# Designing a minibinder for S-adenosylmethionine decarboxylase proenzyme

The target is S-adenosylmethionine decarboxylase proenzyme from Chrysiogenaceae.

Target sequence: MVHALAKHIIVEFYNCNPQIIGDVVLIQQHVEGAITFSTSSIEESFFQPTPENGANGTVITADIRVSIHTWPSHSYAAVDIFTPSNTIDPWLAYDYLKERLEAQYDSATELRRGQIKVGQGSPFQRSFL

Starting binder: MSREEILREIFELSWRSFELAMEYAAIVREAGELSEEDEARLDRIEARIAEIHKEIYRLLGEL

Co-folded model of the target and the binder:
Amino acid sequence: MVHALAKHIIVEFYNCNPQIIGDVVLIQQHVEGAITFSTSSIEESFFQPTPENGANGTVITADIRVSIHTWPSHSYAAVDIFTPSNTIDPWLAYDYLKERLEAQYDSATELRRGQIKVGQGSPFQRSFL
Amino acid sequence: MSREEILREIFELSWRSFELAMEYAAIVREAGELSEEDEARLDRIEARIAEIHKEIYRLLGEL
Repeated sequence: MVHALAKHIIVEFYNCNPQIIGDVVLIQQHVEGAITFSTSSIEESFFQPTPENGANGTVITADIRVSIHTWPSHSYAAVDIFTPSNTIDPWLAYDYLKERLEAQYDSATELRRGQIKVGQGSPFQRSFL
Repeated sequence: MSREEILREIFELSWRSFELAMEYAAIVREAGELSEEDEARLDRIEARIAEIHKEIYRLLGEL
């Protein structure tokens, strides 16, 4: 698989519930839950408290990786979701985490610049007409 | 490498990728219109992330 087919999003969740994002055990449970739609087993799940009383950690499977860092005093969480697979939808993990962290707002950026998309705007398709 | 050493390296690489992705997102959010310099910065960040992800998945294959 070429890297252009991988999917990678970075999400900043705002106005999260501070009680949730300050609880390292609960954050681990939510991030692990966010990837249960994947059939691959977890290869690594490592979470720890931060000096800011938040959580940071990563869950890794063969087909999806999710990393998070939370700042409860700012009601803020940053989430990085990556899959090397073109059949996995990382937006499912995003949806799950938005709900479980009780984020009121978010900014999501997909790192897909340079990927070739078949179809729309293709000179090849225009030529067939 | 032991399993524990492999997993620690994967975590460190994952964190480095995360920091680069945050930089990417910051550039996109702050630009009203991406300059040629902005586009070049984003391309370099994407290339760095791609190299990190190759190494992560190589290490996963050693488990």

All structures and binding effects described here come from prediction, not measurement.

## Trial 1: Phe18Leu

Q: Binder Phe18, in the first helix, lies against the target's strands at Ile10, Ser67, Ile68, Ala78, Val79 and Asp80. How does leucine compare?

A: It comes out about level in the prediction, so the starting design remains the current lead. Leucine keeps target Ile68, Ala78 and Asp80 and adds His69, suggesting that this patch does not require an aromatic ring.

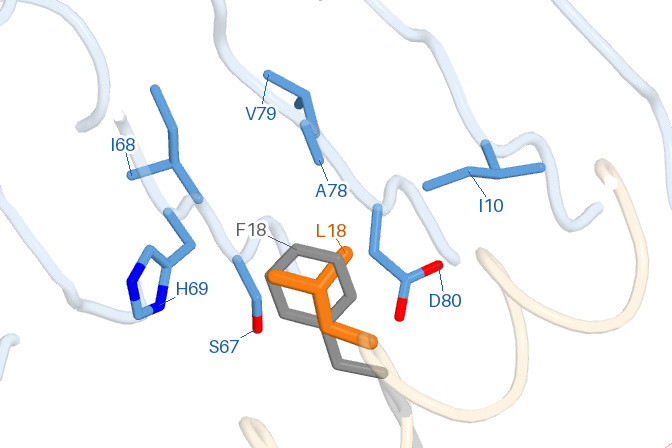
Phe18Leu near target Ile68, His69, Ala78 and Asp80, with the old side chain gray, the new one orange and target residues blue. Here and below, any dashes link polar atoms that lie close in one sampled model; the discussion ignores those that don't recur across predictions.

## Trial 2: Leu42Asp

Q: Binder Leu42, in the second helix, makes no lasting target contact. What does aspartate do there?

A: The variant falls far behind in the prediction and is discarded. It has no reliable bound arrangement. Leucine may help hold the helices together, a job a charged side chain does poorly.

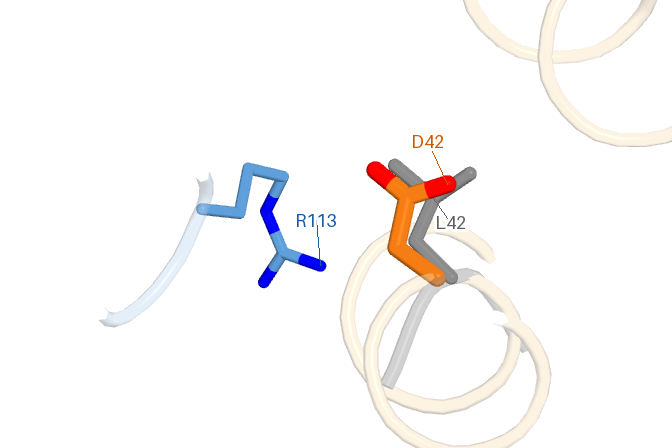
Leu42Asp, overlaid on the earlier design's pose, with target Arg113.

## Trial 3: His53Asn

Q: In the second helix, binder His53 touches target His8 and Phe82 and hydrogen-bonds to Arg65. What follows from substituting asparagine?

A: Asparagine comes out ahead in the prediction and joins the current lead. It retains the Arg65 bond and Phe82 contact, and its compact amide may fit between them more easily.

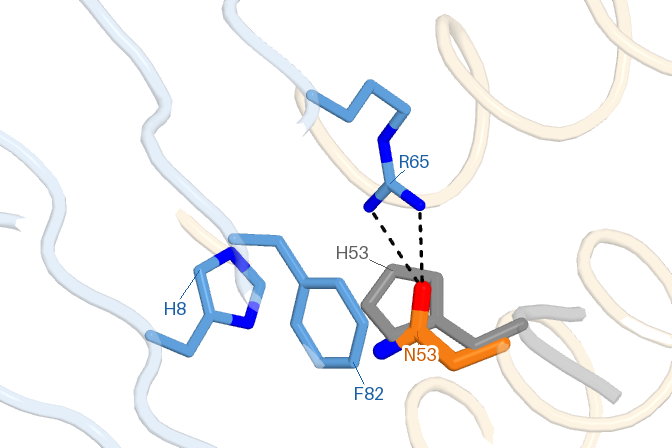
His53Asn with target His8, Arg65 and Phe82.

## Trial 4: Phe18Gln

Q: Binder Phe18 now covers target Ile10, Ser67 through His69, and Ala78 through Asp80. How does glutamine fare?

A: The prediction puts it behind, so phenylalanine stays. Glutamine hydrogen-bonds to the backbone of target Ala78, and its own backbone bonds to Asp80. These bonds apparently cannot repay the lost nonpolar packing.

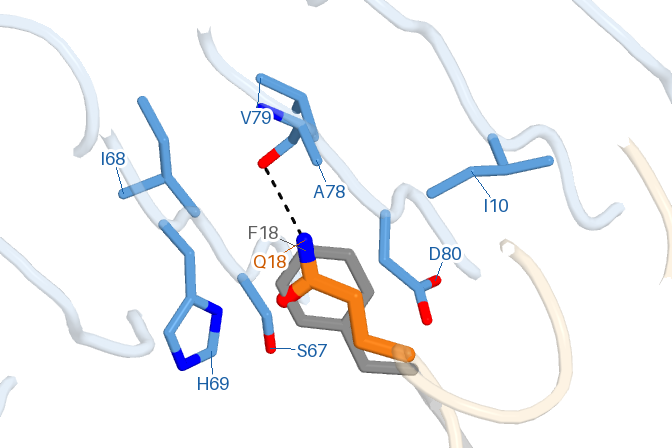
Phe18Gln with target Ile10, His69, Ala78 and Asp80.

## Trial 5: Ile10Phe

Q: Binder Ile10, in the first helix, rests on target Ile60. What is the effect of phenylalanine?

A: This mutation comes out behind in the prediction and is dropped. The ring reaches target Thr58 as well as Ile60, so lost contact is not the explanation. Its shape may simply fit less well.

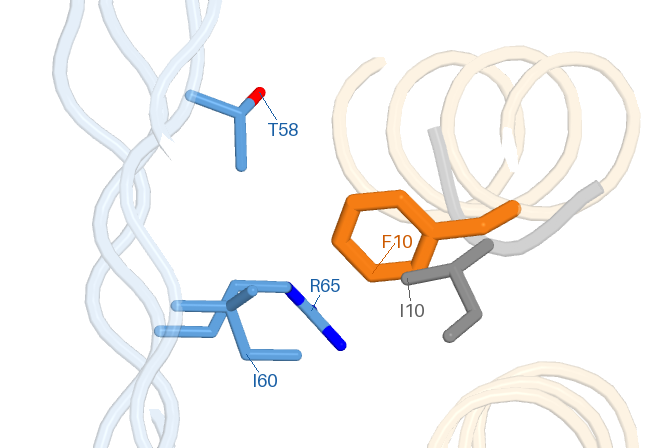
Ile10Phe with target Thr58, Ile60 and Arg65.

## Trial 6: Phe18Trp

Q: What happens if binder Phe18, seated on the target strands around Ile68 and Ala78, becomes tryptophan?

A: Tryptophan lands far behind in the prediction and is rejected. The binder can no longer be placed with confidence, possibly because the double ring is too large for the site.

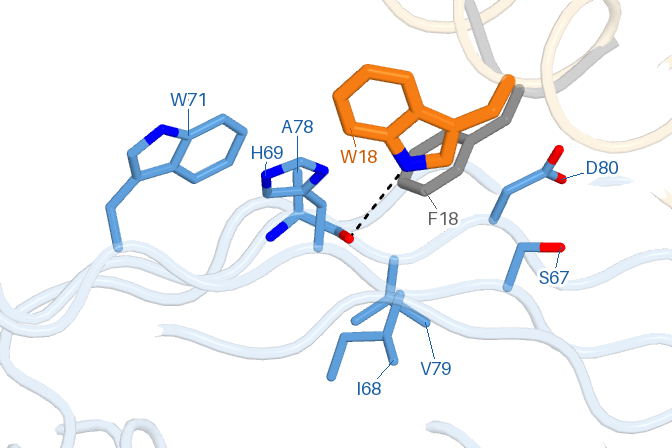
Phe18Trp with target Ile68, His69, Trp71 and Ala78.

## Trial 7: Ala25Lys

Q: Binder Ala25, in the first helix, only grazes target Ile10 and Thr109. How does lysine do?

A: Lysine trails in the prediction, and alanine remains. The longer chain touches target Ile10 and Glu12 and hydrogen-bonds to Ser107 and Thr109. Confining a flexible, charged residue may cost more than those contacts return.

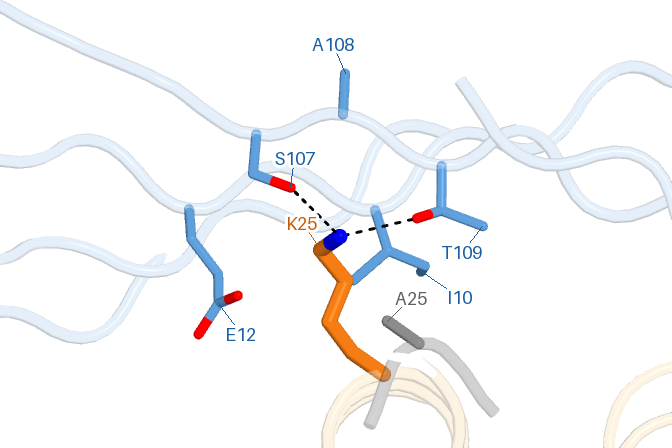
Ala25Lys with target Ile10, Glu12, Ser107 and Thr109.

## Trial 8: Phe18Leu

Q: Binder Phe18 still spans target Ile10 and the strands around Ile68 and Ala78. How does leucine compare with binder Asn53 present?

A: This time it comes out ahead in the prediction and enters the current lead. Leucine covers the same patch except Ile10, while binder Ser14 gains target Thr58, Ser17 bonds to Asp80 and Met22 reaches Trp71. A smaller nonpolar residue may let the helix settle differently. The contacts do not explain why the result differs from Trial 1.

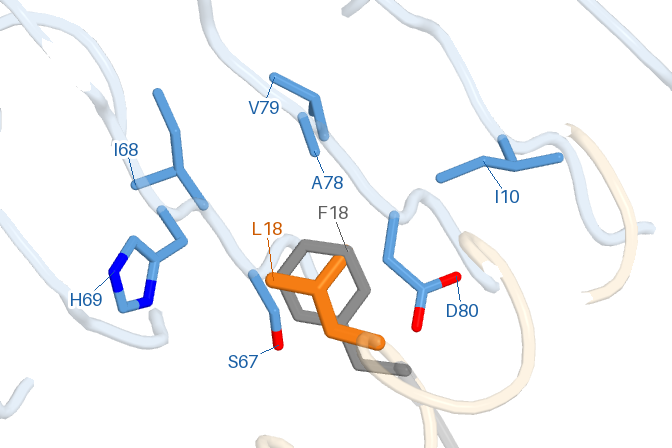
Phe18Leu with target Ser67, Ile68, His69, Ala78, Val79 and Asp80.

## Trial 9: Glu46Met

Q: Binder Glu46, in the second helix, leans on target Arg113. What does methionine change?

A: The design drops far behind in the prediction, so glutamate stays. Methionine touches target Leu111 as well as Arg113, but removes a negative charge that probably suits the loop carrying Arg112 and Arg113.

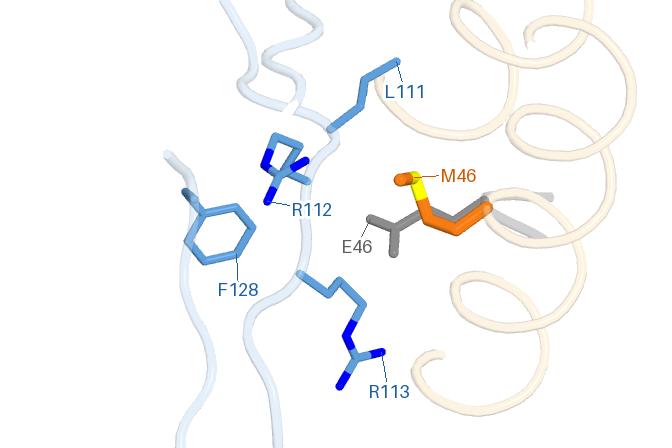
Glu46Met with target Leu111, Arg112 and Arg113.

## Trial 10: Ser14Leu

Q: Binder Ser14, in the first helix, sits against target Thr58. What comes of placing leucine there?

A: Leucine comes out far behind in the prediction and is not kept. It adds target Arg65, but binder Ser17 and Leu18 both lose Asp80, and Leu18 also loses Ile68. The extra bulk may prop the helix away from the strands.

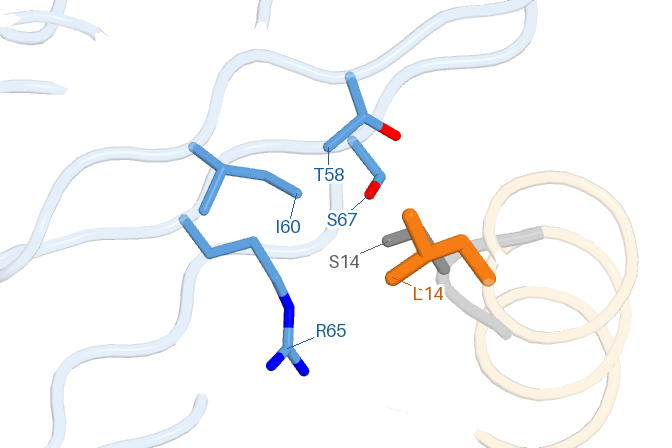
Ser14Leu with target Thr58, Ile60, Arg65 and Ser67.

## Trial 11: Glu39Asp

Q: Binder Glu39, in the second helix, has no persistent target partner. How does the shorter aspartate compare?

A: The two finish about level in the prediction, leaving the current lead unchanged. Aspartate forms a salt bridge with target Arg112, and binder Asp43 forms one with Arg126. Competition from water may limit their value.

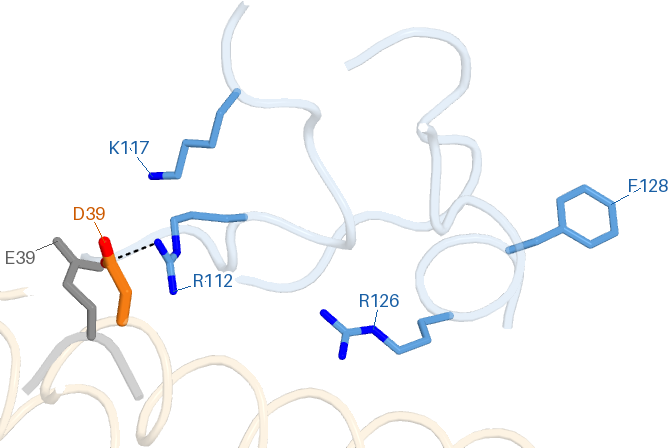
Glu39Asp with target Arg112, Lys117 and Arg126.

## Trial 12: Ser17Val

Q: Binder Ser17, in the first helix, hydrogen-bonds to target Asp80. What happens with valine?

A: Valine moves ahead in the prediction and is carried forward. It gives up the bond and only brushes target His8, Arg65 and Asp80, while binder Phe11 gains target Glu44 and Ser45. The benefit may be indirect, arising from how the helix sits.

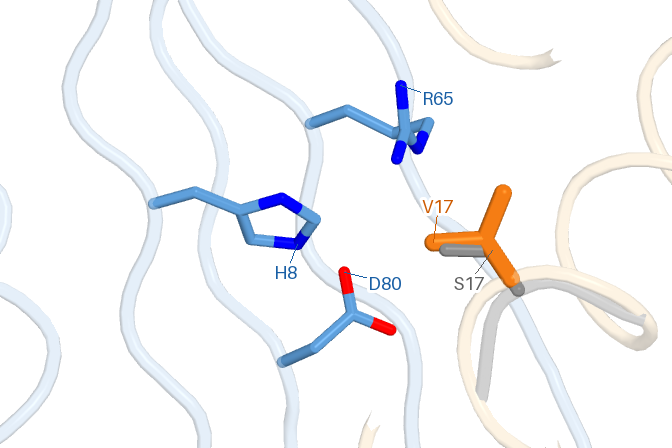
Ser17Val with target His8, Arg65 and Asp80.

## Trial 13: Arg3Glu

Q: Near the start of the first helix, binder Arg3 forms a salt bridge with target Glu44. What does reversing its charge do?

A: The reversal comes out far behind in the prediction and is dropped. Glutamate finds no stable partner, and binder Phe11 loses target Ser45. Repulsion has probably replaced attraction near Glu44.

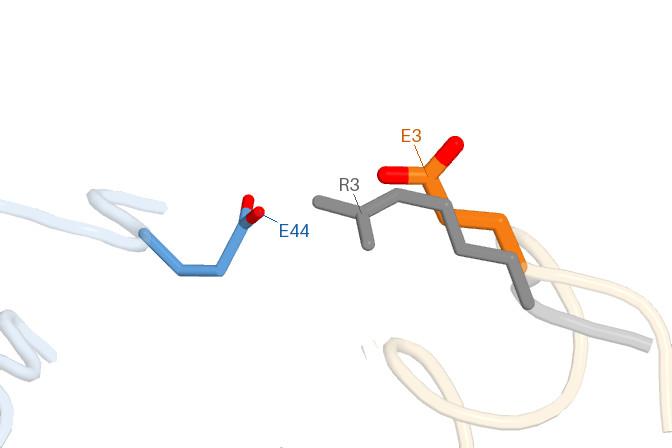
Arg3Glu with target Glu44.

## Trial 14: Arg29Ala

Q: Late in the first helix, binder Arg29 makes a salt bridge with target Glu12. How does alanine fare?

A: Alanine is behind in the prediction, so arginine remains. The short side chain just skims target Arg126, and binder Tyr24 shifts from target Thr109 toward Ile10. The bridge likely helps position this end of the helix.

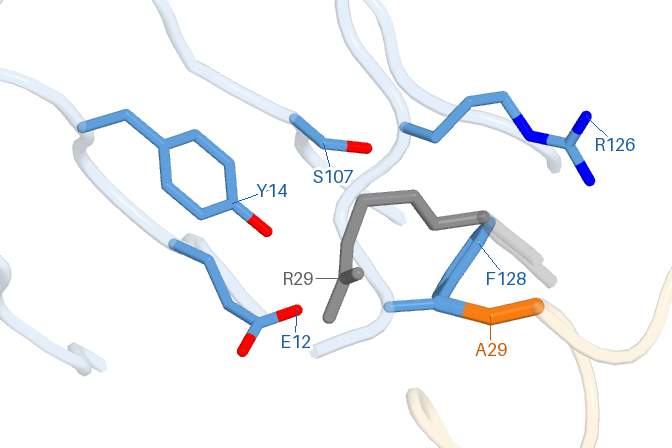
Arg29Ala with target Glu12, Tyr14 and Arg126.

## Trial 15: Asn53Ser

Q: Binder Asn53 now hydrogen-bonds to target His8 and Arg65 and touches Phe82. What is the effect of serine?

A: Serine ends up far behind in the prediction and is rejected. It keeps Phe82 but loses both bonds, and the distant bridge from binder Arg3 to target Glu44 also disappears. Serine seems too short to reach the partners that histidine and asparagine can.

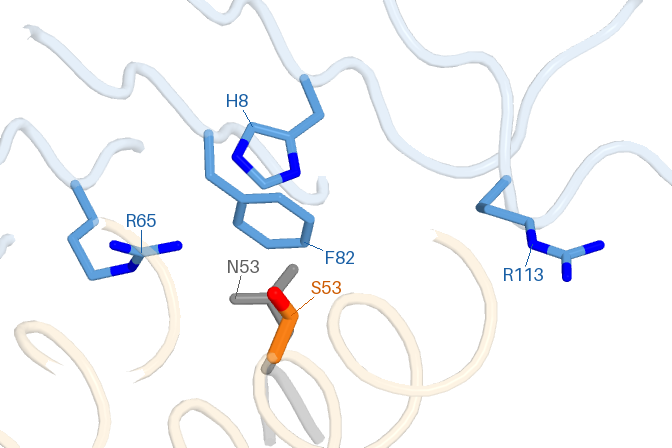
Asn53Ser with target His8, Arg65 and Phe82.

## Trial 16: Leu18Ser

Q: Binder Leu18 covers target Ser67 through His69 and Ala78 through Asp80. How does serine compare?

A: The prediction places it far behind, and leucine stays. Serine hydrogen-bonds to target His69 and Asp80 but packs only against His69. As with glutamine, polar bonds appear to be a poor exchange for nonpolar coverage.

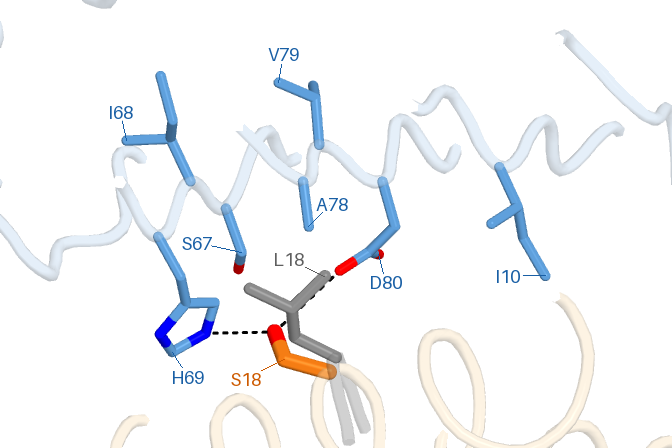
Leu18Ser with target Ile68, His69, Ala78 and Asp80.

## Trial 17: Tyr57Arg

Q: In the second helix, binder Tyr57 nestles among target Ile60, Ala62, Phe82 and Pro84 and hydrogen-bonds to the Thr61 backbone. What happens with arginine?

A: Arginine comes out far behind in the prediction and is discarded. It holds no lasting contact, and binder Ile10 loses target Ile60. A flexible, positive chain probably suits this largely nonpolar site poorly, especially near target Arg65.

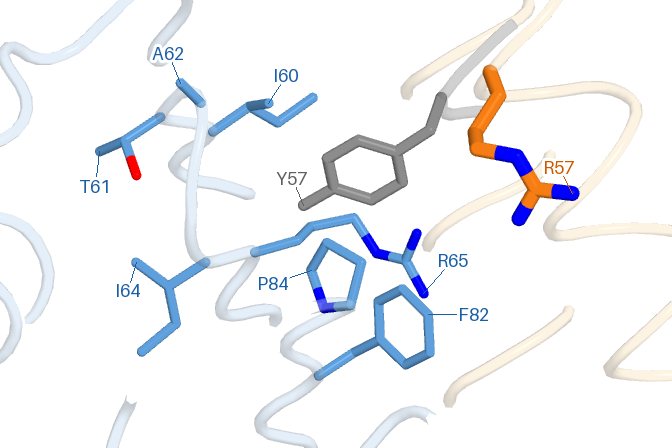
Tyr57Arg with target Ile60, Thr61, Ala62, Phe82 and Pro84.

## The resulting design

The best design overall carries His53Asn, Phe18Leu and Ser17Val. It comes out far ahead of the start in the prediction, with a confidently modelled interface.

Final binder: MSREEILREIFELSWRVLELAMEYAAIVREAGELSEEDEARLDRIEARIAEINKEIYRLLGEL

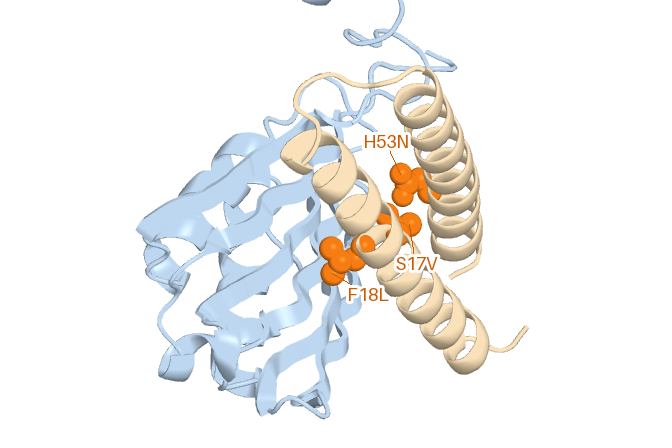
The final complex, with the target pale blue, the binder pale orange and side chains that differ from the start as orange spheres.

## What this target wants

Along the binder's first helix, the predictions favor a medium-sized nonpolar residue at position 18, against the target strands around Ile68 and Ala78. Leucine does best once Asn53 is present, while tryptophan, glutamine and serine fall behind. They also favor isoleucine at binder position 10, valine at 17 and small residues at 14 and 25. Binder Arg3 and Arg29 flank this surface, pairing with target Glu44 and Glu12.

On the second helix, the predictions favor asparagine at 53 to bond with target His8 and Arg65, tyrosine at 57 against target Ile60, Phe82 and Pro84, and glutamate at 46 beside the target's arginine-bearing loop.

They weigh against adding bulk at binder positions 10, 14 and 25, removing the complementary charges, shortening Asn53, or placing aspartate at 42, even though Leu42 has no steady target contact. Added hydrogen bonds or salt bridges do not by themselves assure stronger predicted binding.